# A nanobody against a helix-turn-helix protein

At the heart of this site lay a glycine, in a loop just past the end of a helix, with no side chain to cover the backbone around it. It belonged to our target, a helix-turn-helix protein from Micrococcales, of which the sequence here may be a single domain.

The target: MARSRVSDADREFGQHLGEYLRDVRTSAKLSAQQVAEASSLSIDTVRSIETGRIKAPSFFTVAHIASALGLGLDQIRDAIEVRQAGRRS

The starting nanobody: QVQLQESGGGLVQAGGSLRLSCAASGRTSSINRVAWFRQTPGKEREFVAAIIISNGKALYADSVKGRLTISRGNAKNTVSLQMNVLKPDDTAVYYCAALEILGNFAKHYWGQGTQVTVSS

The predicted pose of the binder on its target:
Amino acid sequence: MARSRVSDADREFGQHLGEYLRDVRTSAKLSAQQVAEASSLSIDTVRSIETGRIKAPSFFTVAHIASALGLGLDQIRDAIEVRQAGRRS
Amino acid sequence: QVQLQESGGGLVQAGGSLRLSCAASGRTSSINRVAWFRQTPGKEREFVAAIIISNGKALYADSVKGRLTISRGNAKNTVSLQMNVLKPDDTAVYYCAALEILGNFAKHYWGQGTQVTVSS
Repeated sequence: MARSRVSDADREFGQHLGEYLRDVRTSAKLSAQQVAEASSLSIDTVRSIETGRIKAPSFFTVAHIASALGLGLDQIRDAIEVRQAGRRS
Repeated sequence: QVQLQESGGGLVQAGGSLRLSCAASGRTSSINRVAWFRQTPGKEREFVAAIIISNGKALYADSVKGRLTISRGNAKNTVSLQMNVLKPDDTAVYYCAALEILGNFAKHYWGQGTQVTVSS
């Protein structure tokens, strides 16, 4: 079998990204629809990123969601790195 | 930790206006957003509006769009909710809430609430 088109590490990163964004959204008590509107994305795109169906979303897509959630990009990176290390603060 | 103090509630006739204020004190550097919720007896708290501290983006519940405006207040660490064209259905206790995000940790802090009563 050919090796996965997305490495295990990249797949894990995409999954943690989606999980983190969903956790922030739900902590903020926002619906996926509200984030979609605030980020100028479709609700399907927001949901697909949150579930990990889109494993490597574009930088611009992530930046729009980050803006809608009030997150810095370095904040997102740092949170994901903690999740990848198996640590949660 | 963060302490929140609401002010500006009161009694107003239908069609009138009120301005609510929320002052935050304590460790505020990690506050992501400030939101207003409202609650009537026997119901869960209802989202009204939020403002993201880093970029000033505001979000509103559909029920209040066009009548309520959330903004940063003039005083440091304050958020205002301008309430116009008030209706009896807007009668509720209004709570200020702050969402703190530190890494993967998120926590809400709540004020004690301020009563808004709109008479016909």

Every structure and every effect on binding that follows was computed, and none was measured. Residues are numbered sequentially along each chain, without an antibody numbering scheme. Mutations were always in the binder, and each variant was made from, and compared with, the best design so far, which I'll call the baseline.

At the start, CDR1 and CDR2 gathered around that glycine, the target's Gly70. CDR3 lay along the target helix bearing Tyr20, Val24, Ser27 and Ala28, and reached across to Ala79 and Arg83.

## Around the target's Ala28

We began with H108W in CDR3, where the histidine had rested against the target's Lys29. With this mutation, predicted binding went up. The tryptophan kept that contact, added Ala28 and hydrogen-bonded to the backbone of Ser27. Its larger ring probably covered more of the helix end while still offering a hydrogen-bond donor. Trp108 joined the baseline.

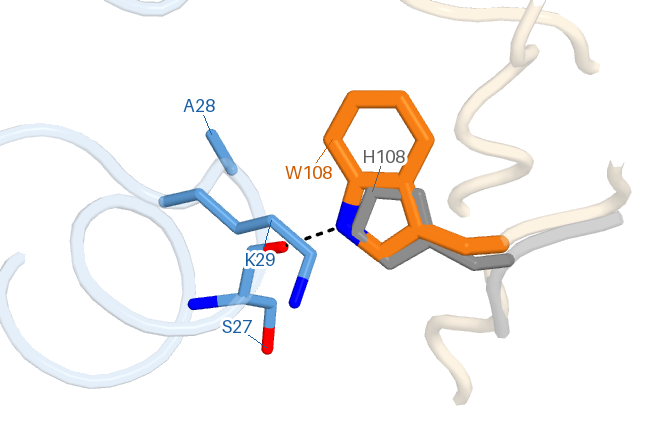
H108W beside the target's Ser27, Ala28 and Lys29, with the old side chain gray, the new one orange and target residues blue. Each close-up shows one of several predicted models, with close polar atoms joined by dashes; only those that persist from model to model count as bonds in the text.

R33Y changed a CDR1 arginine that lay against the target's Ala28 and hydrogen-bonded to the backbone of Leu69. Predicted affinity afterwards stood far below the baseline's. Tyrosine bonded to the Ala28 backbone and touched Leu30, but both it and the binder's Asn32 were left without a bond to Leu69. Arginine's long, flexible donor seemed to suit that backbone better than a rigid ring.

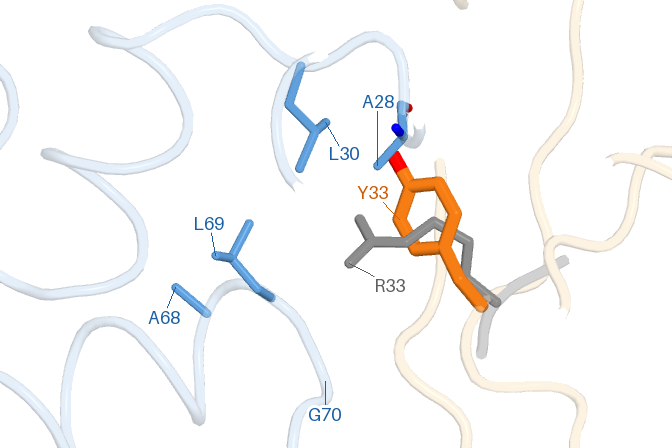
R33Y with the target's Ala28, Leu30, Leu69 and Gly70.

## The Gly70 loop and the Tyr20 helix

S54R replaced a CDR2 serine that only grazed the target's Gly70. Recognition of the target was predicted to improve. The arginine stretched along Gly70, Leu71 and Gly72, although the binder's Phe37 slipped off Lys29 and its Gly103 lost a backbone bond to Tyr20. No salt bridge appeared, so the gain plausibly came from reach. Arg54 was carried forward.

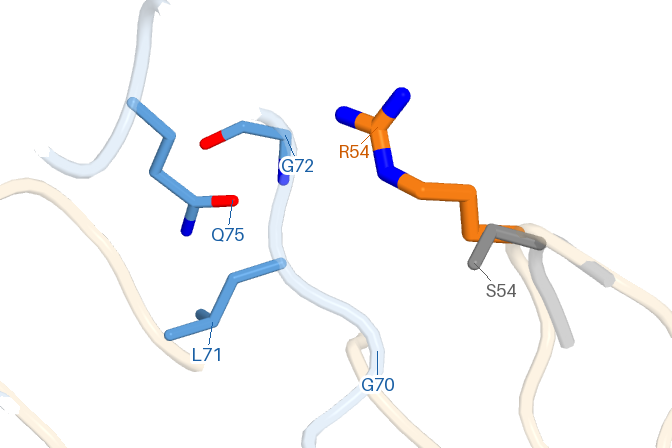
S54R with the target's Gly70, Leu71, Gly72 and Gln75.

A106F/K107Y changed neighbors in CDR3: the alanine just brushed the target's Ser27, and the lysine had no lasting contact. When both were made, modelled binding rose. Phe106 spread across Tyr20, Asp23, Val24 and Ser27, while Tyr107 made no consistent contact and the binder's Leu99 let go of Ser27. A ring covering the helix face was the likelier explanation, but neither mutation was tested alone. Both entered the baseline.

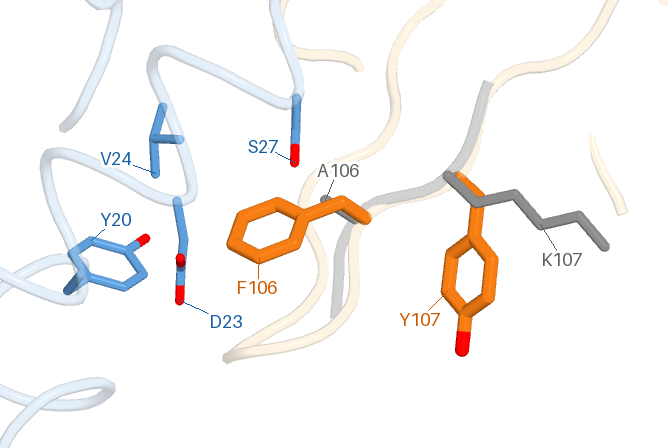
A106F/K107Y with the target's Tyr20, Asp23, Val24 and Ser27.

## Between Ala28 and Leu69

R33I/L99K altered two residues that leaned on the target's Ala28, the arginine also bonding to the Leu69 backbone. Computed affinity fell far below the baseline's, and the variant could not be placed reliably on the target. Losing a donor or bringing a charge against a nonpolar patch might each have been responsible.

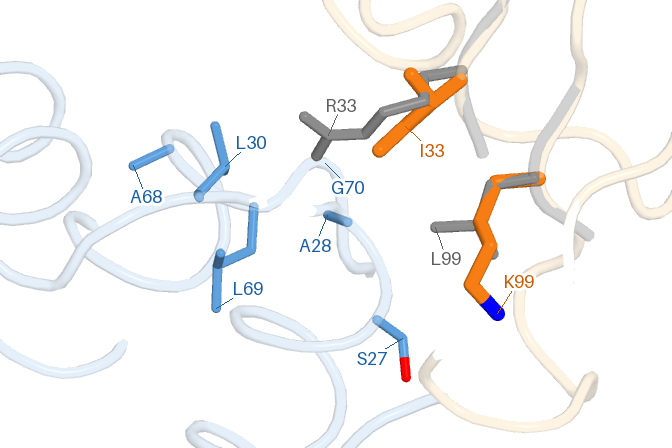
R33I/L99K, overlaid on the baseline pose, with the target's Ser27, Ala28, Leu69 and Gly70.

N32I took a CDR1 asparagine that hydrogen-bonded to the backbone of the target's Leu69 and Gly70. Recognition was expected to deteriorate. Isoleucine only skimmed that loop and nearby Val24 and Gln75, and the binder's Arg33 lost its Leu69 bond too. Exposed backbone evidently favored a polar partner, and a hydrocarbon side chain could not be one.

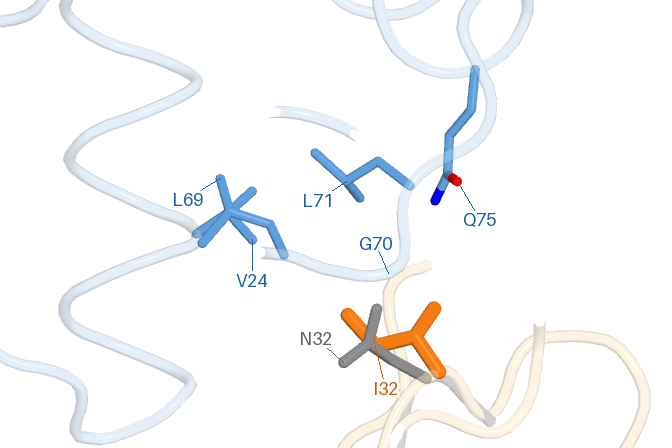
N32I with the target's Val24, Leu69, Gly70, Leu71 and Gln75.

R33P/W108S replaced the arginine that held the target's Ala28 and Leu69 and the tryptophan spanning Ser27 to Lys29. With this pair, predicted binding dropped sharply, and no dependable complex emerged. Proline has no donor and serine covers little surface, so either could have contributed.

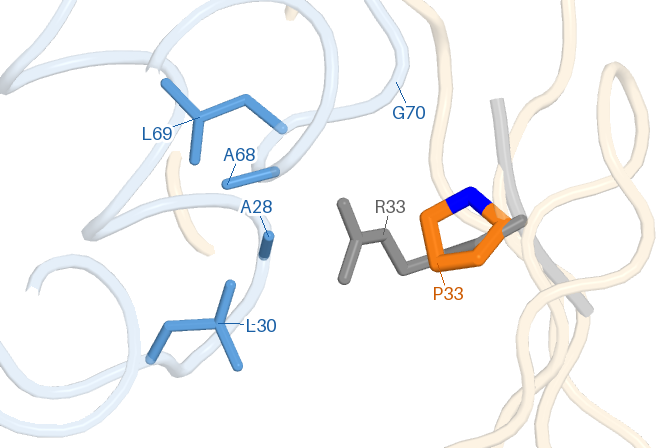
R33P, overlaid on the baseline pose, with the target's Ala28, Leu30, Leu69 and Gly70.

## Over Gly70 and Val24

I52H changed the CDR2 isoleucine seated on the target's Gly70. Modelled affinity then stood well below the baseline's. Histidine touched Leu69 and Gly70 and even bonded to the Ala68 backbone, but the binder's Arg33 traded its Leu69 bond for contact with Leu30. The ring may have crowded the arginine, costing more than its new bond returned.

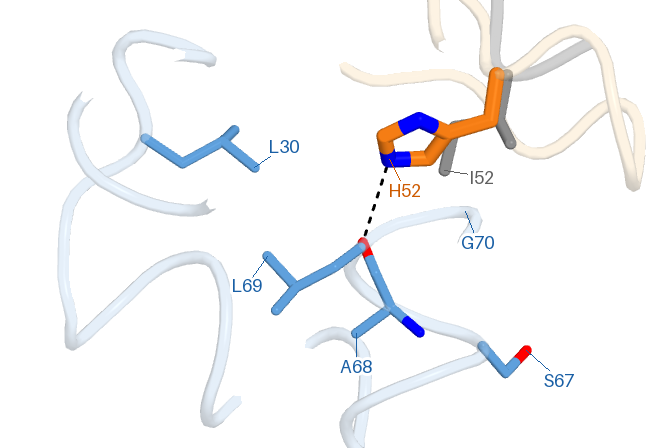
I52H with the target's Leu30, Ala68, Leu69 and Gly70.

I101N replaced a CDR3 isoleucine in contact with the target's Val24. Recognition was predicted to weaken. Asparagine formed hydrogen bonds to Tyr20 and Gln75 but left Val24. Polar groups must give up water to make such bonds, which probably made them a poor exchange for a snug nonpolar contact.

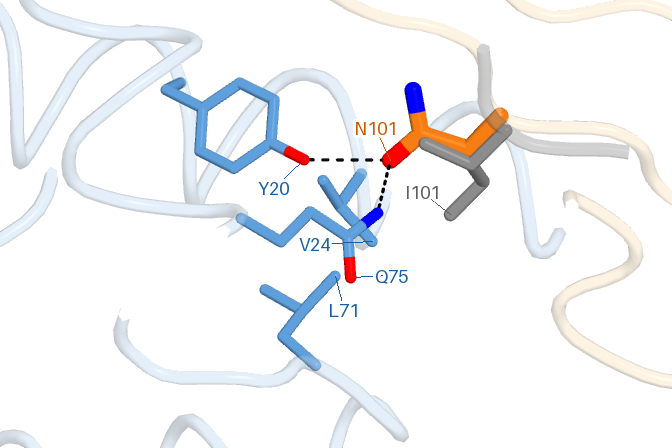
I101N with the target's Tyr20, Val24, Leu71 and Gln75.

I52F returned to the isoleucine on the target's Gly70. With phenylalanine there, computed binding went down steeply. The ring lay on Leu69 and Gly70, while the binder's Arg33 switched its backbone bond from Leu69 to Ala28. Two chemically different rings had now dislodged the same bond, which suggested a problem of shape.

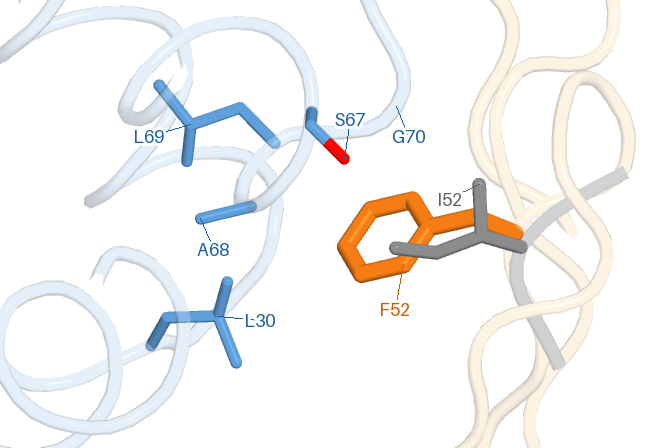
I52F with the target's Leu30, Ala68, Leu69 and Gly70.

## From Ala28 across to Ser67

L99P changed the CDR3 leucine resting on the target's Ala28. Predicted affinity ended up far beneath the baseline's, with no trustworthy binding position to inspect. Proline is shorter and constrains the backbone, so it may have both withdrawn the contact and distorted CDR3.

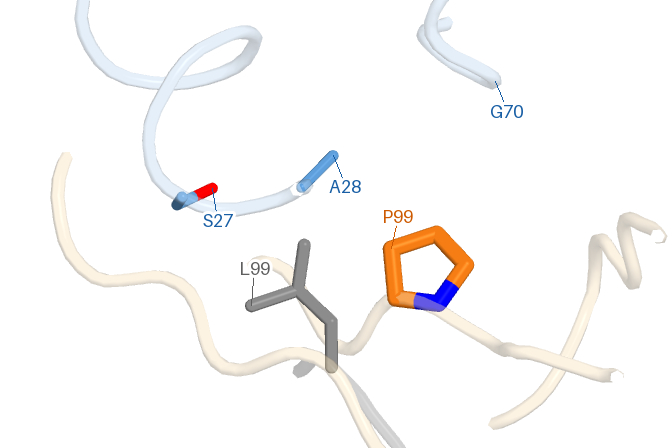
L99P with the target's Ser27, Ala28 and Gly70.

K57N replaced a CDR2 lysine that, in this baseline, hydrogen-bonded to the target's Ser67. Recognition was expected to continue essentially unaltered. Asparagine only just reached Ser67, so that bond, at the edge of the interface, apparently contributed little. The baseline kept its lysine.

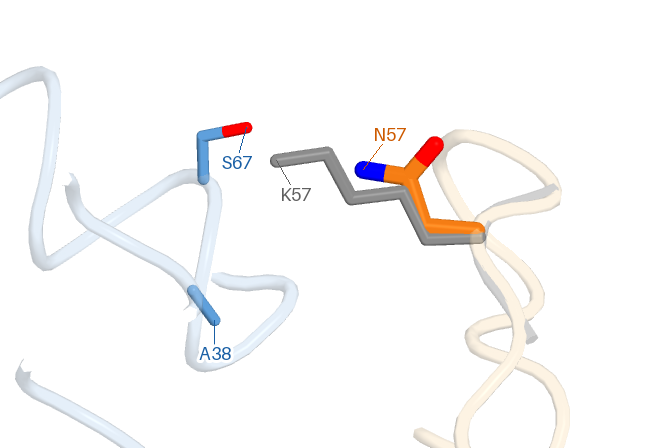
K57N with the target's Ala38 and Ser67.

R54Y exchanged the arginine lying along the target's Leu71 and Gly72. With this mutation, modelled binding declined. Tyrosine made only glancing contact with Gly70, much as serine had. Bulk alone thus seemed insufficient, and a flexible chain better able to follow the loop.

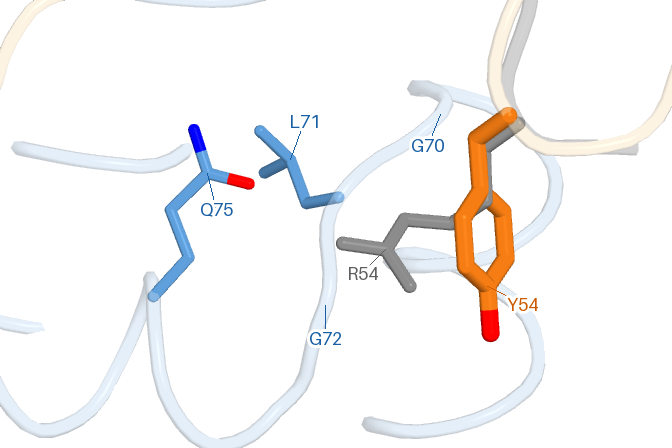
R54Y with the target's Gly70, Leu71, Gly72 and Gln75.

R54T/W108T removed that same arginine from the target's Leu71 and Gly72, along with the tryptophan covering Ser27 to Lys29. Computed affinity lay far below the baseline's, and the docking became uncertain. Short threonines presumably could not span either patch, though the loss could not be divided between them.

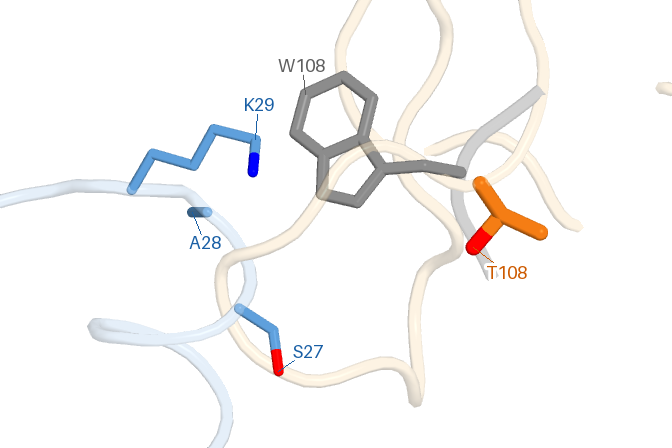
W108T, overlaid on the baseline pose, with the target's Ser27, Ala28 and Lys29.

I52N again changed the isoleucine over the target's Gly70. Recognition was predicted to suffer, though less than with either ring. Asparagine hovered loosely over Ser67 to Gly70, and the binder's Lys57 lost its Ser67 bond, while Arg33 kept its hold on Leu69. This side chain seemed small enough to spare the arginine but too polar to replace isoleucine's close fit.

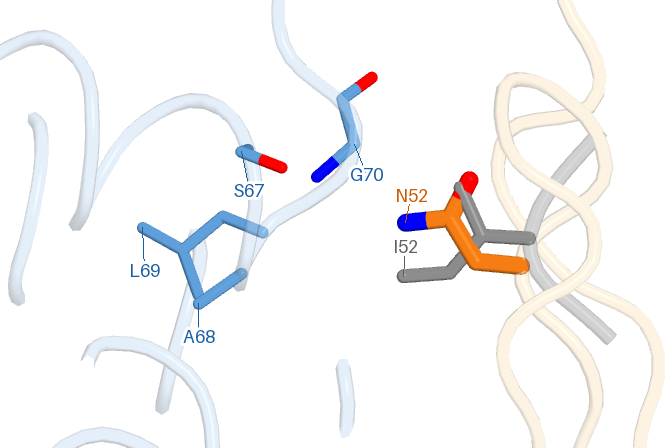
I52N with the target's Ser67, Ala68, Leu69 and Gly70.

## The helices facing CDR3

R33N/N104Q changed the arginine on the target's Ala28 and Leu69, plus a CDR3 asparagine that nestled against Ala79 and Arg83 and hydrogen-bonded to both. With the two together, predicted binding decreased. Gln104 preserved those bonds and reached Ser89. Asn33 scarcely met Ala28, and the binder's Asn32 and Ile52 lost their hold on Gly70. The shortening at position 33 looked the likelier cause, although this variant did not isolate it.

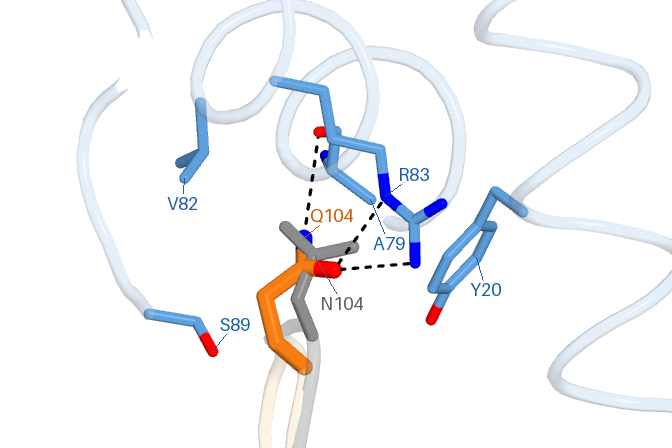
N104Q with the target's Ala79, Val82, Arg83 and Ser89.

I101W replaced the isoleucine against the target's Val24. Expected affinity sank far below the baseline's, and no credible arrangement of the complex was found. Tryptophan may simply have been too large. Together with the asparagine result, this pointed to a nonpolar space of limited size.

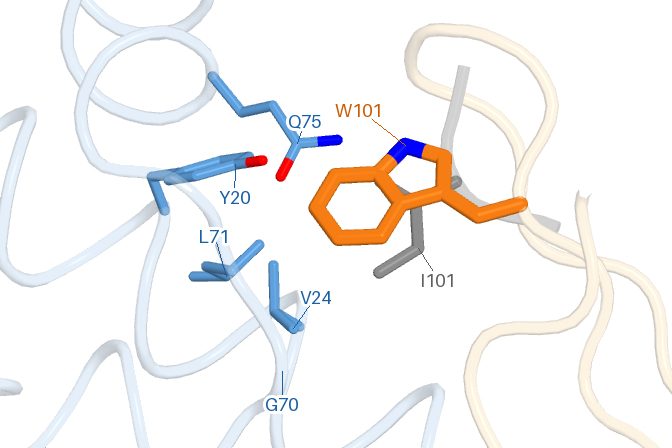
I101W with the target's Tyr20, Val24, Gly70, Leu71 and Gln75.

L99N revisited the leucine on the target's Ala28. Recognition was predicted to deteriorate severely. Asparagine hydrogen-bonded to Ser27, and the binder's Gly103 regained its bond to Tyr20, but the Ala28 contact was gone. As with proline, leaving that methyl group without leucine's cover appeared costly.

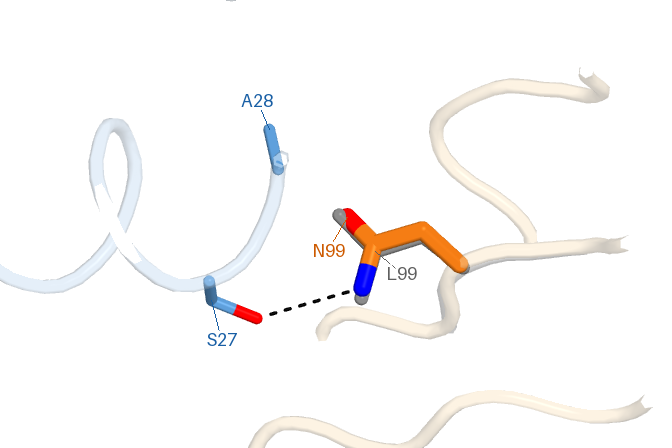
L99N with the target's Ser27 and Ala28.

W108H put the original histidine back in place of the tryptophan that bonded to the target's Ser27 backbone and covered Ala28 and Lys29. With this reversal, computed binding fell a long way, and the variant had no reliable placement. That supported tryptophan's value, though the contacts did not explain why histidine fared so poorly here when the starting design had accommodated it.

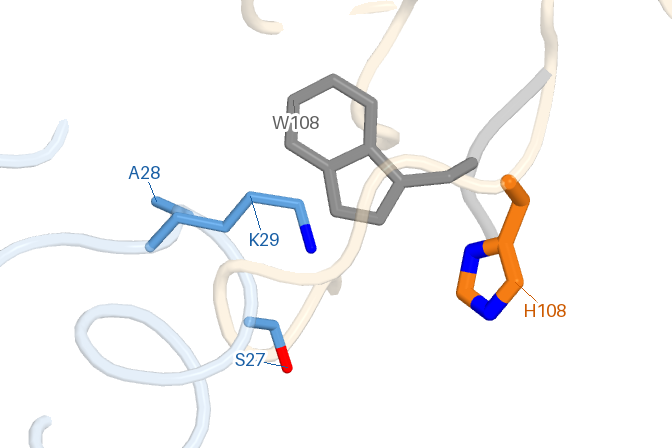
W108H, overlaid on the baseline pose, with the target's Ser27, Ala28 and Lys29.

## What this target wants from a binder

The best design carried S54R/A106F/K107Y/H108W. Its predicted binding was far better than the starting nanobody's, and its interface was modelled with confidence.

Its sequence: QVQLQESGGGLVQAGGSLRLSCAASGRTSSINRVAWFRQTPGKEREFVAAIIIRNGKALYADSVKGRLTISRGNAKNTVSLQMNVLKPDDTAVYYCAALEILGNFFYWYWGQGTQVTVSS

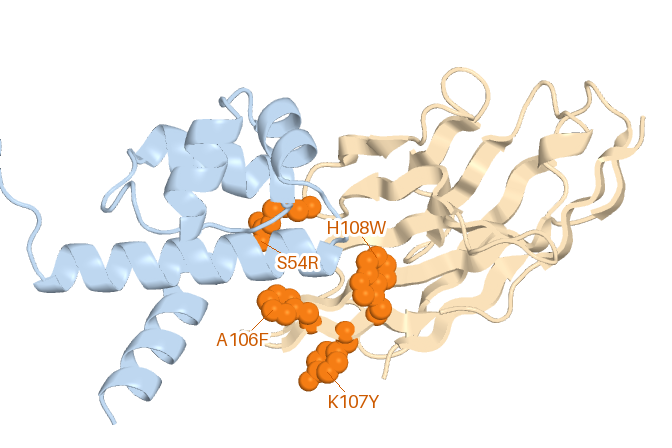
The whole final complex, with the target pale blue, the binder pale orange and side chains that differ from the start as orange spheres.

The predictions favored a core of hydrogen-bond donors and fitted aliphatic side chains. The binder's Asn32 and Arg33 served the exposed backbone of the target's Leu69 and Gly70, while Ile52, Leu99 and Ile101 covered the target's Gly70, Ala28 and Val24, respectively.

Around that core, they favored wider coverage: the binder's Trp108 over Ser27 to Lys29, the long, flexible Arg54 along Leu71 and Gly72, and probably Phe106 on the Tyr20 helix, a gain never separated from Tyr107. The binder's Asn104 held Ala79 and Arg83 but was not tested alone, and position 57 tolerated asparagine.

The predictions argued against rings at binder positions 33, 52 and 54, tryptophan at 101, proline at 99 and smaller residues at 108. They also disfavored giving up the donor at 32, or trading the nonpolar contacts at 52, 99 and 101 for polar ones, even where a new hydrogen bond formed.